# Design review: an antibody Fv against a bacterial DUF5069 domain-containing protein

Target sequence: MFVSPYEKVGGLVWFPRMLRKIRLRAEGRLPEEYHAYMGLGFDRRCLRFLRIEHEALVARVLAGGSDDEILEWACTHGHRPSETEILVWNEYMIKRGWRDTDAPASEFPEYKEQYGLGHRSDILTFFDFYEVDEGRRP

Starting Fv: VH: QVQLQQSGPRLVRPSQTLSLTCAISGDSVSNSGSLWNWIRQSPSRGLEWLGYTLFRKRILNDYAVSVKSRITVNPDTSRNQFTLQLNSVTPEDTALYYCARLKGLNGLNYWGQGTLVTVSS VL: QSALTQPASVSGSPGQSITISCTGTSSDDVSMHLASWYQQHPDKAPKVLLYYVSKRPSGVSSRFSGSKSGNTASLTISGLQAEDQADYHCSSRTDFVRVVFGGGTKLTVL

A model of the two together, with the target as the first chain:
């Protein structure tokens, strides 16, 4: 159903997953429990990284086109990241949940515990948590 | 049409537990698309979000830092309601308490009628 | 200290337009694209006027409109009427749908 948070477009993690959620919502296929999270959390970080507004992105996605085309729109109407910015974005995002000092990311251990995965010492980040919780990883 | 009906005592002594109930009609407390919130209001602090319960694969909660050590919000699927328990109250917990539903991107779109709770001896 | 800042009071005359601002104190902690506004008359529960910055629920007058610029959301009431005299609360959300409120604005219709 969902795209892995590790999936890339234009070298960027997360953006394909954000677009997939928007498409599922528009098709009436996004489970209701995810509706409250749209444009929040990592979506919000991605929107600020590209300097675009959530409502504008939703409108652009609904106009159709590939992930690559929508990313090009985002770069043109917002910010085009350099190769260095892409590296920093990817490495930052992949490691969220591990040794963060800022709330709510620093609360990842409690979050994992609430999902019954507190015993899993191999799950240290939100990205890996999503892989396990969504069945892409044992 | 969603309606939220509150009940519970209006006077609580310091150091005791404040307990309130919010009965739901027109929706289900187990609806995974809805977050069931408690909010309080006082002249000195205005509206203050306290926490919610969410039923997904399991019961999930999140609470305001200011009350996290004292608060519990529980769903009751058999009675289609949810409760607030706030332990070790002080006069600073005197407030008008509301329950409210947060659904999707719609904000807090249904509110209970409010319960004024006074904490005093 | 509130994560959202509103003026304590505003006033206007019948027929005028007024605007109430709501500014997030940290743009990374508060998602202003999800700003919502609530009207509260004396002795009544708050009632949602706007959500998602500018969306109106069914039954809310088109005299209520919303906008956002940067980290500031605005509620505009056009054609001010006596029954608009109330408290107005802005709200938004943090990353995990935690709810924050502004301090509230008392609107007086003169």
């Amino acid at each position: 159903m969902f795209v892995s948070p590790y999936e890339k477009v234009g070298g960027l993690v997360w953006f394909p997953r954000m677009l997939r959620k928007i498409r599922l919502r528009a098709e009436g296929r996004l489970p209701e429990e995810y509706h409250a999270y749209m444009g929040l959390g990592f979506d919000r970080r991605c929107l600020r990284f590209l300097r675009i507004e959530h409502e504008a992105l939703v409108a652009r996605v609904l106009a159709g086109g590939s992930d690559d085309e929508i990313l090009e729109w985002a770069c043109t109407h917002g910010h085009r990241p350099s190769e260095t910015e892409i590296l920093v974005w990817n490495e930052y995002m992949i490691k969220r949940g591990w040794r963060d000092t800022d709330a709510p990311a620093s609360e990842f251990p409690e979050y994992k515990e609430q999902y019954g995965l507190g015993h899993r010492s191999d799950i240290l980040t939100f990205f890996d948590f999503y892989e396990v919780d969504e069945g892409r990883r044992p | 049409q969603v309606q939220l009906q509150q009940s519970g005592p209006r006077l609580v002594r310091p150091s005791q537990t404040l307990s309130l109930t919010c009965a739901i009609s027109g929706d289900s407390v187990s609806n995974s698309g809805s977050l069931w919130n408690w909010i309080r209001q006082s002249p000195s602090r205005g509206l203050e979000w306290l926490g919610y319960t969410l039923f997904r694969k399991r019961i999930l909660n999140d609470y305001a830092v200011s009350v996290k050590s004292r608060i519990t919000v529980n769903p009751d699927t058999s009675r289609n309601q949810f409760t607030l328990q706030l332990n070790s109250v002080t006069p600073e917990d005197t407030a008008l308490y509301y329950c409210a539903r947060l659904k999707g991107l719609n904000g807090l779109n249904y509110w209970g009628q409010g319960t004024l709770v006074t904490v005093s001896s | 200290q509130s994560a959202l800042t509103q003026p304590a009071s505003v006033s206007g005359s019948p027929g005028q337009s007024i605007t109430i601002s709501c500014t997030g104190t940290s743009s990374d902690d508060v998602s202003m694209h999800l700003a919502s506004w609530y009207q509260q008359h004396p002795d009544k529960a708050p009632k949602v006027l706007l959500y998602y910055v500018s969306k109106r629920p069914s039954g809310v007058s088109s005299r209520f409109s919303g906008s956002k610029s940067g980290n500031t959301a605005s509620l505009t009431i056009s054609g001010l009427q006596a029954e608009d005299q109330a408290d107005y609360h802005c709200s938004s959300r943090t990353d995990f749908v935690r709810v924050v409120f502004g301090g509230g604005t008392k609107l007086t219709v003169l």

The site was largely helical. Target Tyr37, Leu40, Pro104 and Tyr115 offered nonpolar surface, among acidic Glu33, Glu107 and Asp133 and basic Arg44 and Arg48. The Fv initially engaged it mainly through CDR-H2, CDR-L1 and CDR-L3.

All structures and effects described here were predicted by a model, and none was tested experimentally. Numbering is sequential along each chain. Each mutant was built from and compared with the template, meaning the best design at that point.

## 1. Heavy S32T

Heavy S32T produced essentially unaltered predicted binding. Ser32 had hydrogen-bonded to target Glu33 and rested against it, whereas threonine only grazed it. Either that bond mattered little or shifts in light-chain contacts offset its loss. Serine was retained.

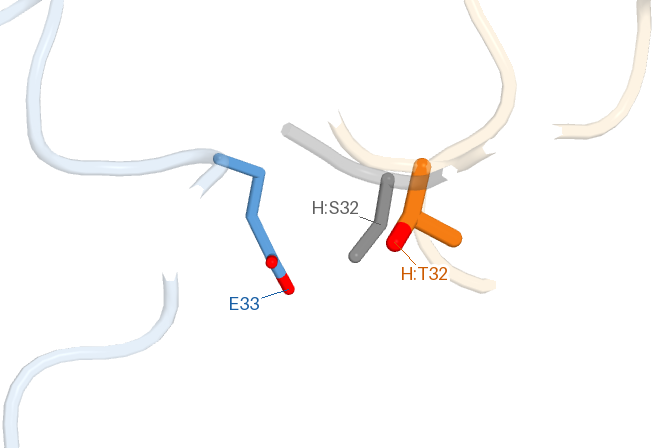
Heavy S32T beside target Glu33, with the old side chain gray, the new one orange and the target blue. These views use one predicted model apiece and draw its polar contacts as dashes; the text follows the consensus of the predictions, so the two can differ.

## 2. Heavy L54H

Compared with the template, the heavy L54H mutant showed a gain in predicted affinity. Leucine had scarcely reached target Tyr37; histidine lay against Glu33 and Tyr37 and hydrogen-bonded to the latter. A compact polar ring apparently suited this spot, although heavy Ser32 lost a hydrogen bond and heavy Lys103 a salt bridge. This mutant became the template.

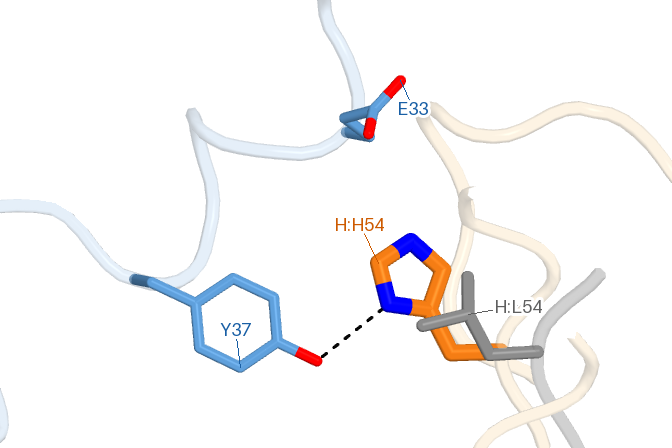
Heavy L54H with target Glu33 and Tyr37.

## 3. Light H33E

The call for light H33E was that modelled binding stayed about flat. Histidine had contacted target Gly39 and His54, while glutamate sat against the like-charged Glu53. A new contact between heavy Leu105 and target Ala36 may have offset any repulsion. The mutation was not kept.

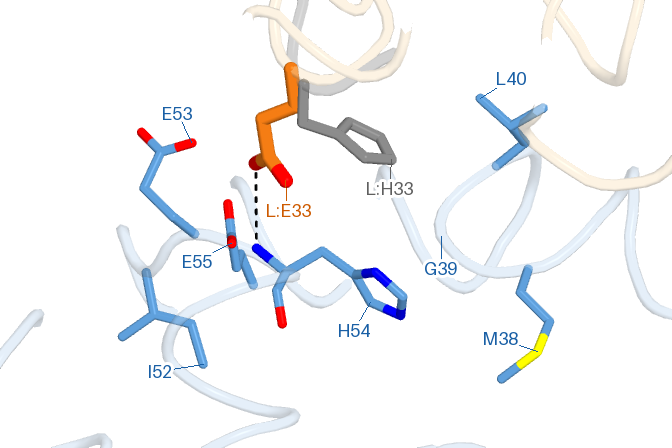
Light H33E among target residues including Gly39, Glu53 and His54.

## 4. Light F96R

The binder was altered by light F96R, and its predicted grip tightened. Phenylalanine had leaned on target Pro104 and Phe126. Arginine kept the Pro104 contact and added a salt bridge to Glu107, which plausibly outweighed the loss of CDR-L1 hydrogen bonds to target Arg44. The mutation was carried forward.

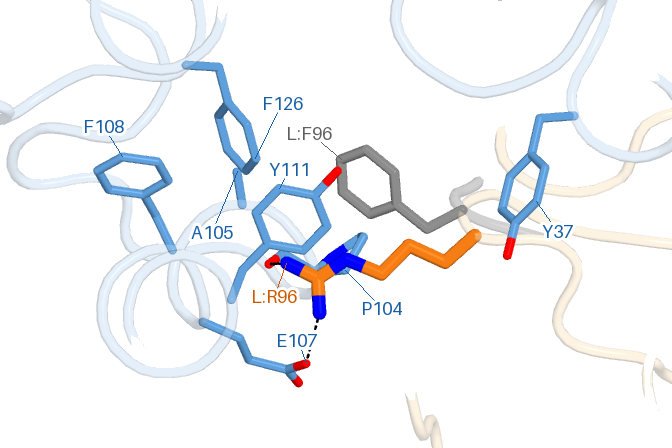
Light F96R near target Pro104, Glu107, Tyr111 and Phe126.

## 5. Light S31N

When light S31N was introduced, the computed verdict for binding was impairment. Serine had only brushed target Gly39, Leu40 and Arg44, whereas asparagine packed against Leu40 and Arg44 and hydrogen-bonded to the arginine. These added contacts did not explain the decline.

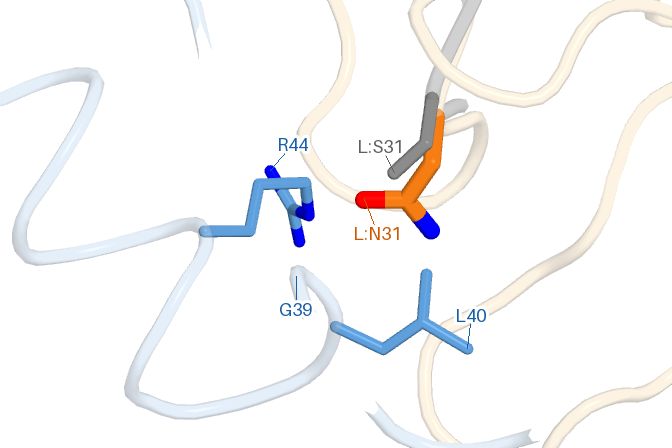
Light S31N with target Gly39, Leu40 and Arg44.

## 6. Heavy G33K, R58Y and L60D

Adding heavy G33K, R58Y and L60D was predicted to make binding far weaker. Lys33 met target Glu32 and Tyr58 engaged target Tyr115, both replacing faint contacts. Asp60 hydrogen-bonded to target Tyr37 but gave up leucine's packing against Gln114 and Tyr115, and heavy Asn61 lost its backbone bond to Gln114. Placing a charge at a packing position was a plausible cause, though it was not isolated.

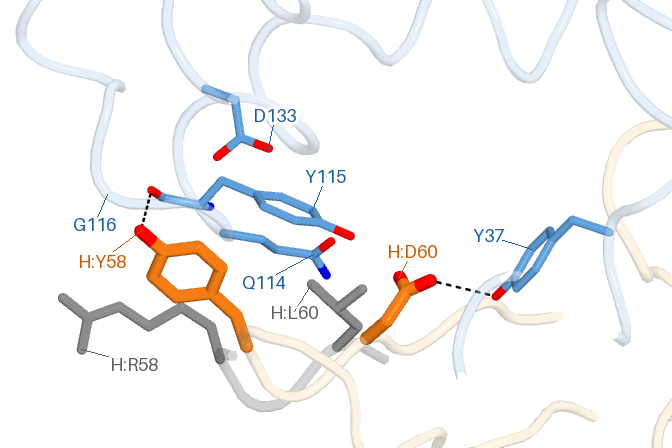
Heavy R58Y and L60D near target Tyr37, Gln114 and Tyr115.

## 7. Light R98T

What light R98T produced was weaker predicted binding. Arg98 had formed a salt bridge with target Glu107. Threonine, short and neutral, made no lasting contact, suggesting that the position needed reach, positive charge or both.

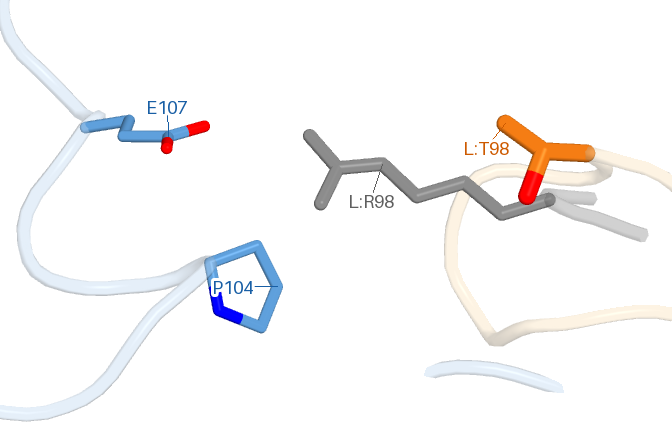
Light R98T with target Pro104 and Glu107.

## 8. Light V97P

Relative to the template, the light V97P mutant showed a loss of computed affinity. Valine had covered target Ala36, Tyr37 and Leu40; proline no longer covered Ala36. The smaller footprint, or proline's constraint on the loop backbone, may have been responsible.

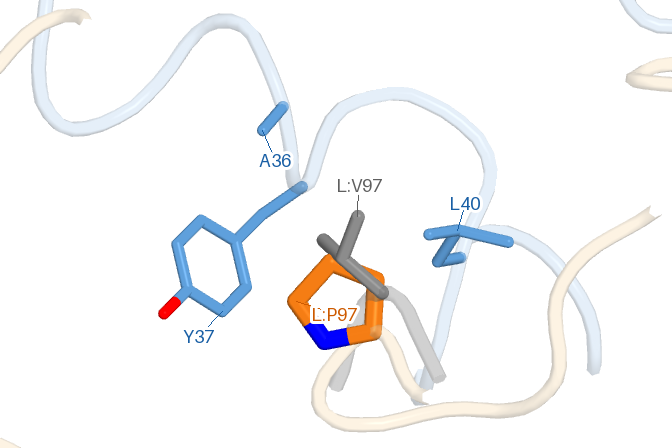
Light V97P with target Ala36, Tyr37 and Leu40.

## 9. Heavy Y52L with light D95F and R96L

For heavy Y52L with light D95F and R96L, the prediction was that binding went down. Heavy position 52 lost a glancing contact with target Tyr37. Light Phe95 lay against target Ala103 and Pro104, forfeiting aspartate's bonds to Gly41 and Arg44, and light Leu96 lost the Glu107 salt bridge. Nonpolar contact seemingly failed to replace charge pairing, but the individual effects were not separated.

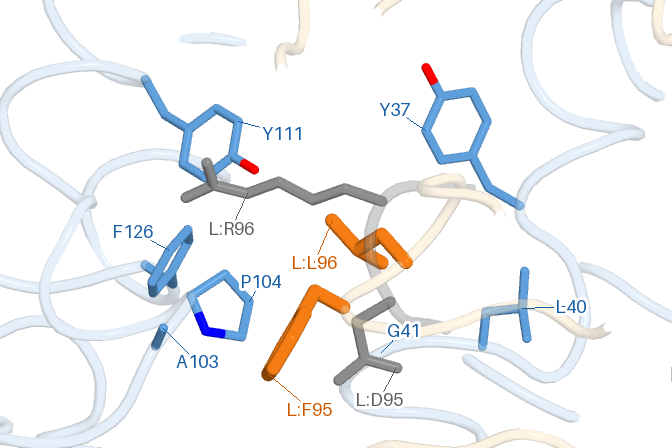
Light D95F and R96L near target Leu40, Gly41, Ala103 and Pro104.

## 10. Light R98N

The template was altered by light R98N, and its modelled grip loosened. Like threonine, asparagine lost the salt bridge to target Glu107 and found no stable partner. New CDR-L1 hydrogen bonds to target Gly39 and Arg44 apparently did not compensate.

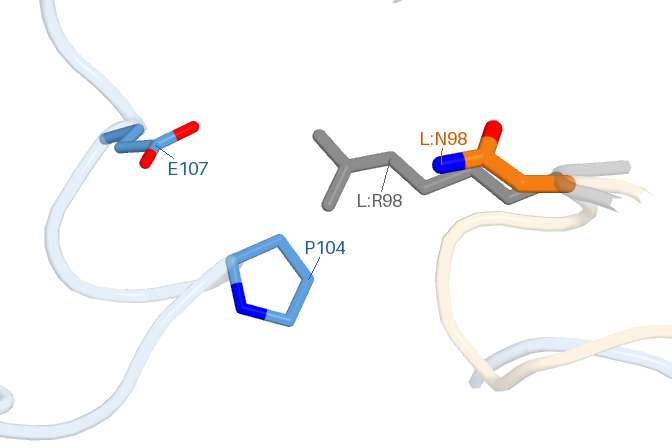
Light R98N with target Pro104 and Glu107.

## 11. Heavy L35I and L60I with light D29G

With heavy L35I, heavy L60I and light D29G introduced, the predicted verdict for binding was improvement. Heavy Ile35 settled against target Tyr37, which leucine had only skimmed, and heavy Arg56 also gained contact there. Heavy Ile60 preserved the packing against target Gln114 and Tyr115, while light Gly29 gave up a salt bridge to Arg44. Closer enclosure of Tyr37 may have helped, although no mutation was assessed alone. All three entered the template.

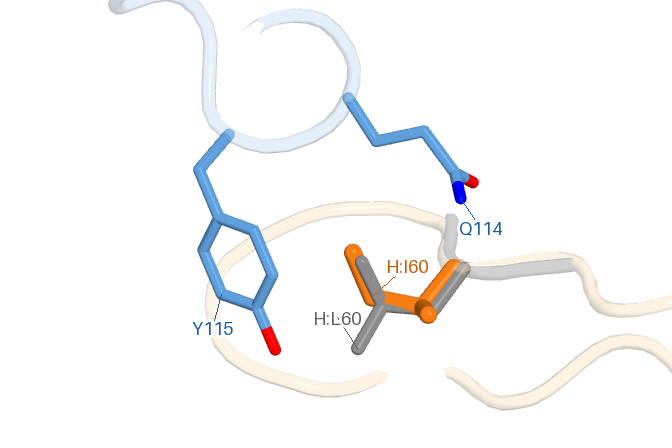
Heavy L60I with target Gln114 and Tyr115.

## 12. Light D28T, T94S and R98L

Adding light D28T, T94S and R98L made computed binding far weaker. Position 28 had no persistent contact before or after, and position 94 lost only a slight touch on target Leu40. Leu98 reached target Tyr37 but abandoned the Glu107 salt bridge, echoing the other Arg98 replacements. Heavy-chain salt bridges to target Glu33 and Glu110 also disappeared, so the damage may have had several sources.

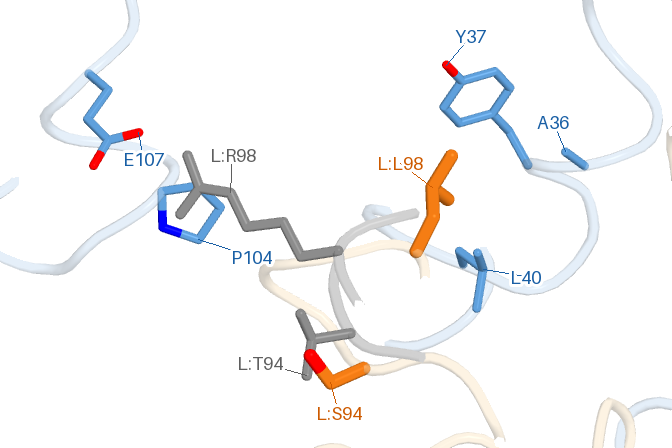
Light R98L and T94S near target Tyr37, Leu40 and Glu107.

## 13. Light R93Y

Light R93Y produced weaker modelled binding. Tyrosine retained arginine's contact with target Leu40 but not its hydrogen bond to the Ala36 backbone, which the rigid ring perhaps could not reach. Heavy Ile60 and light His33 also lost some packing.

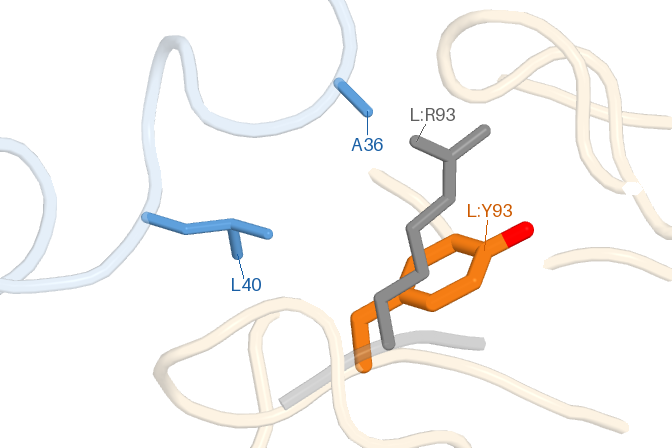
Light R93Y with target Ala36 and Leu40.

## 14. Light D95I

Against the template, the light D95I mutant showed a large loss of predicted affinity. Aspartate had fitted against target Gly41 and Pro104, hydrogen-bonding to the Gly41 backbone and pairing with Arg44. Isoleucine could supply neither polar interaction, a likely cause, but the mutant could not be placed reliably on the target.

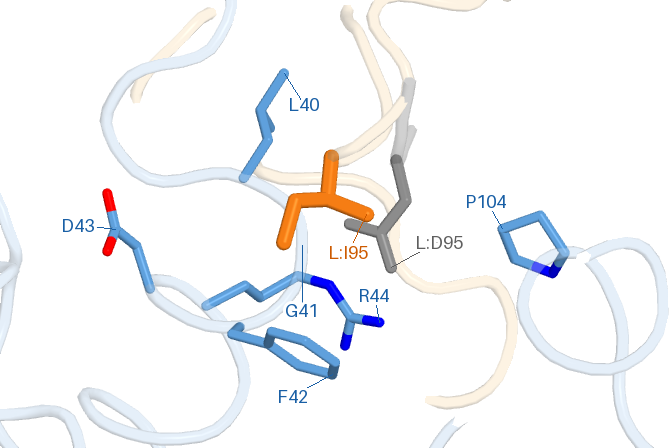
Light D95I laid onto the template's pose, near target Gly41, Arg44 and Pro104.

## 15. Heavy G33R with light D95K and V97F

The call for heavy G33R with light D95K and V97F was that predicted binding fell sharply. No trustworthy pose emerged, leaving the new contacts unknown. Light Lys95 reversed the charge that had faced target Arg44, light Phe97 added bulk where valine had met Ala36, Tyr37 and Leu40, and heavy Arg33 replaced a glycine near Glu32. Any of these could have contributed.

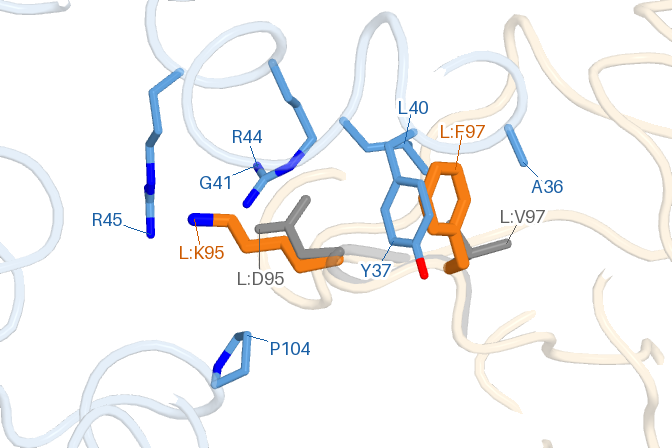
Light V97F and D95K laid onto the template's pose, near target Tyr37, Leu40 and Arg44.

## 16. Light D95Q

The binder was altered by light D95Q, and its computed grip loosened greatly. The arrangement of the complex was again uncertain. Glutamine, though polar, was longer than aspartate and uncharged, suggesting that polarity alone did not satisfy target Gly41 and Arg44.

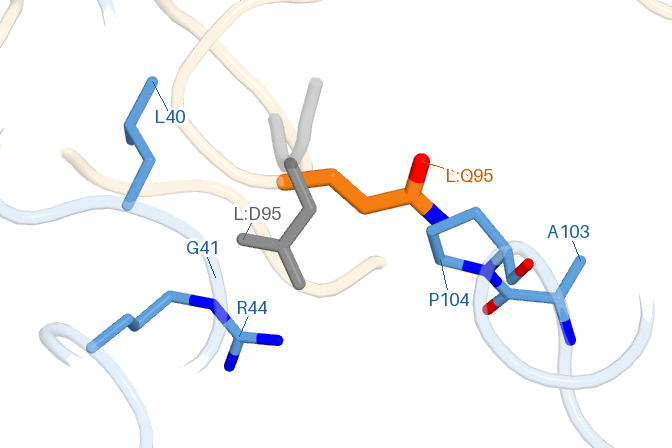
Light D95Q laid onto the template's pose, near target Gly41, Arg44 and Pro104.

## 17. Heavy H54Y and K103Y with light H33N

When heavy H54Y, heavy K103Y and light H33N were introduced, the modelled verdict for binding was severe impairment. In the template, heavy His54 had engaged target Glu33 and Tyr37, heavy Lys103 had grazed Glu32, and light His33 had contacted target Gly39 and His54. Tyrosine may have been too large at heavy position 54, but without a dependable pose or separate mutants the cause stayed unresolved.

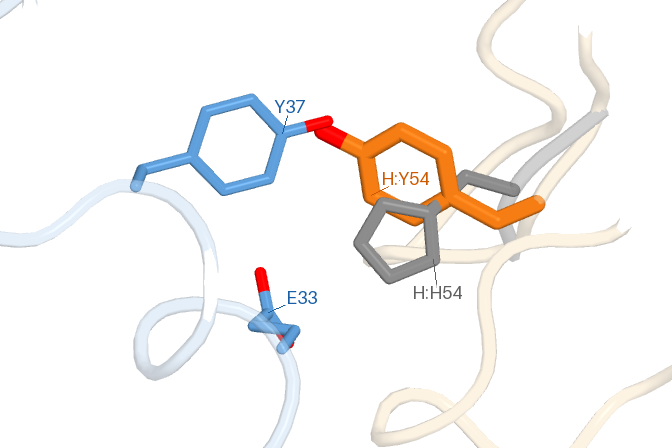
Heavy H54Y laid onto the template's pose, with target Glu33 and Tyr37.

## The best design

Mutant 11 ranked highest, with predicted binding far better than that of the starting Fv and a confidently modelled interface. It carried heavy L35I, L54H and L60I with light D29G and F96R.

Final Fv: VH: QVQLQQSGPRLVRPSQTLSLTCAISGDSVSNSGSIWNWIRQSPSRGLEWLGYTHFRKRIINDYAVSVKSRITVNPDTSRNQFTLQLNSVTPEDTALYYCARLKGLNGLNYWGQGTLVTVSS VL: QSALTQPASVSGSPGQSITISCTGTSSDGVSMHLASWYQQHPDKAPKVLLYYVSKRPSGVSSRFSGSKSGNTASLTISGLQAEDQADYHCSSRTDRVRVVFGGGTKLTVL

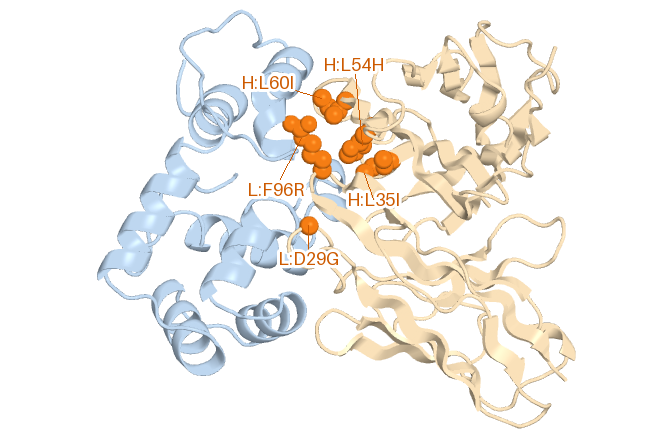
The whole final complex, with the target pale blue, the binder pale orange and the side chains that differ from the start as orange spheres.

## What this target wants from a binder

On the light chain, the predictions favored a CDR-L3 matched to the target's charges: a short acid at 95 for target Arg44 and the Gly41 backbone, and arginines at 96 and 98 for target Glu107. They also preferred arginine at 93, bonded to the target Ala36 backbone, and valine at 97 against target Ala36, Tyr37 and Leu40.

On the heavy chain, they favored histidine at 54 for packing and hydrogen bonding with target Tyr37. Aliphatic residues at 35, also against Tyr37, and at 60, against target Gln114 and Tyr115, were supported only by combined mutations. Heavy Arg56, Lys57 and Arg58 supplied further modelled bonds to target Glu33, Asp133 and Tyr115, respectively.

Heavy position 32 and light position 33 each tolerated the one substitution tried alone. The predictions argued against replacing light Asp95 or Arg98, and against light Asn31, Tyr93 or Pro97. They also discouraged judging a mutation by added contacts alone, since several mutants gained contacts and still ranked lower.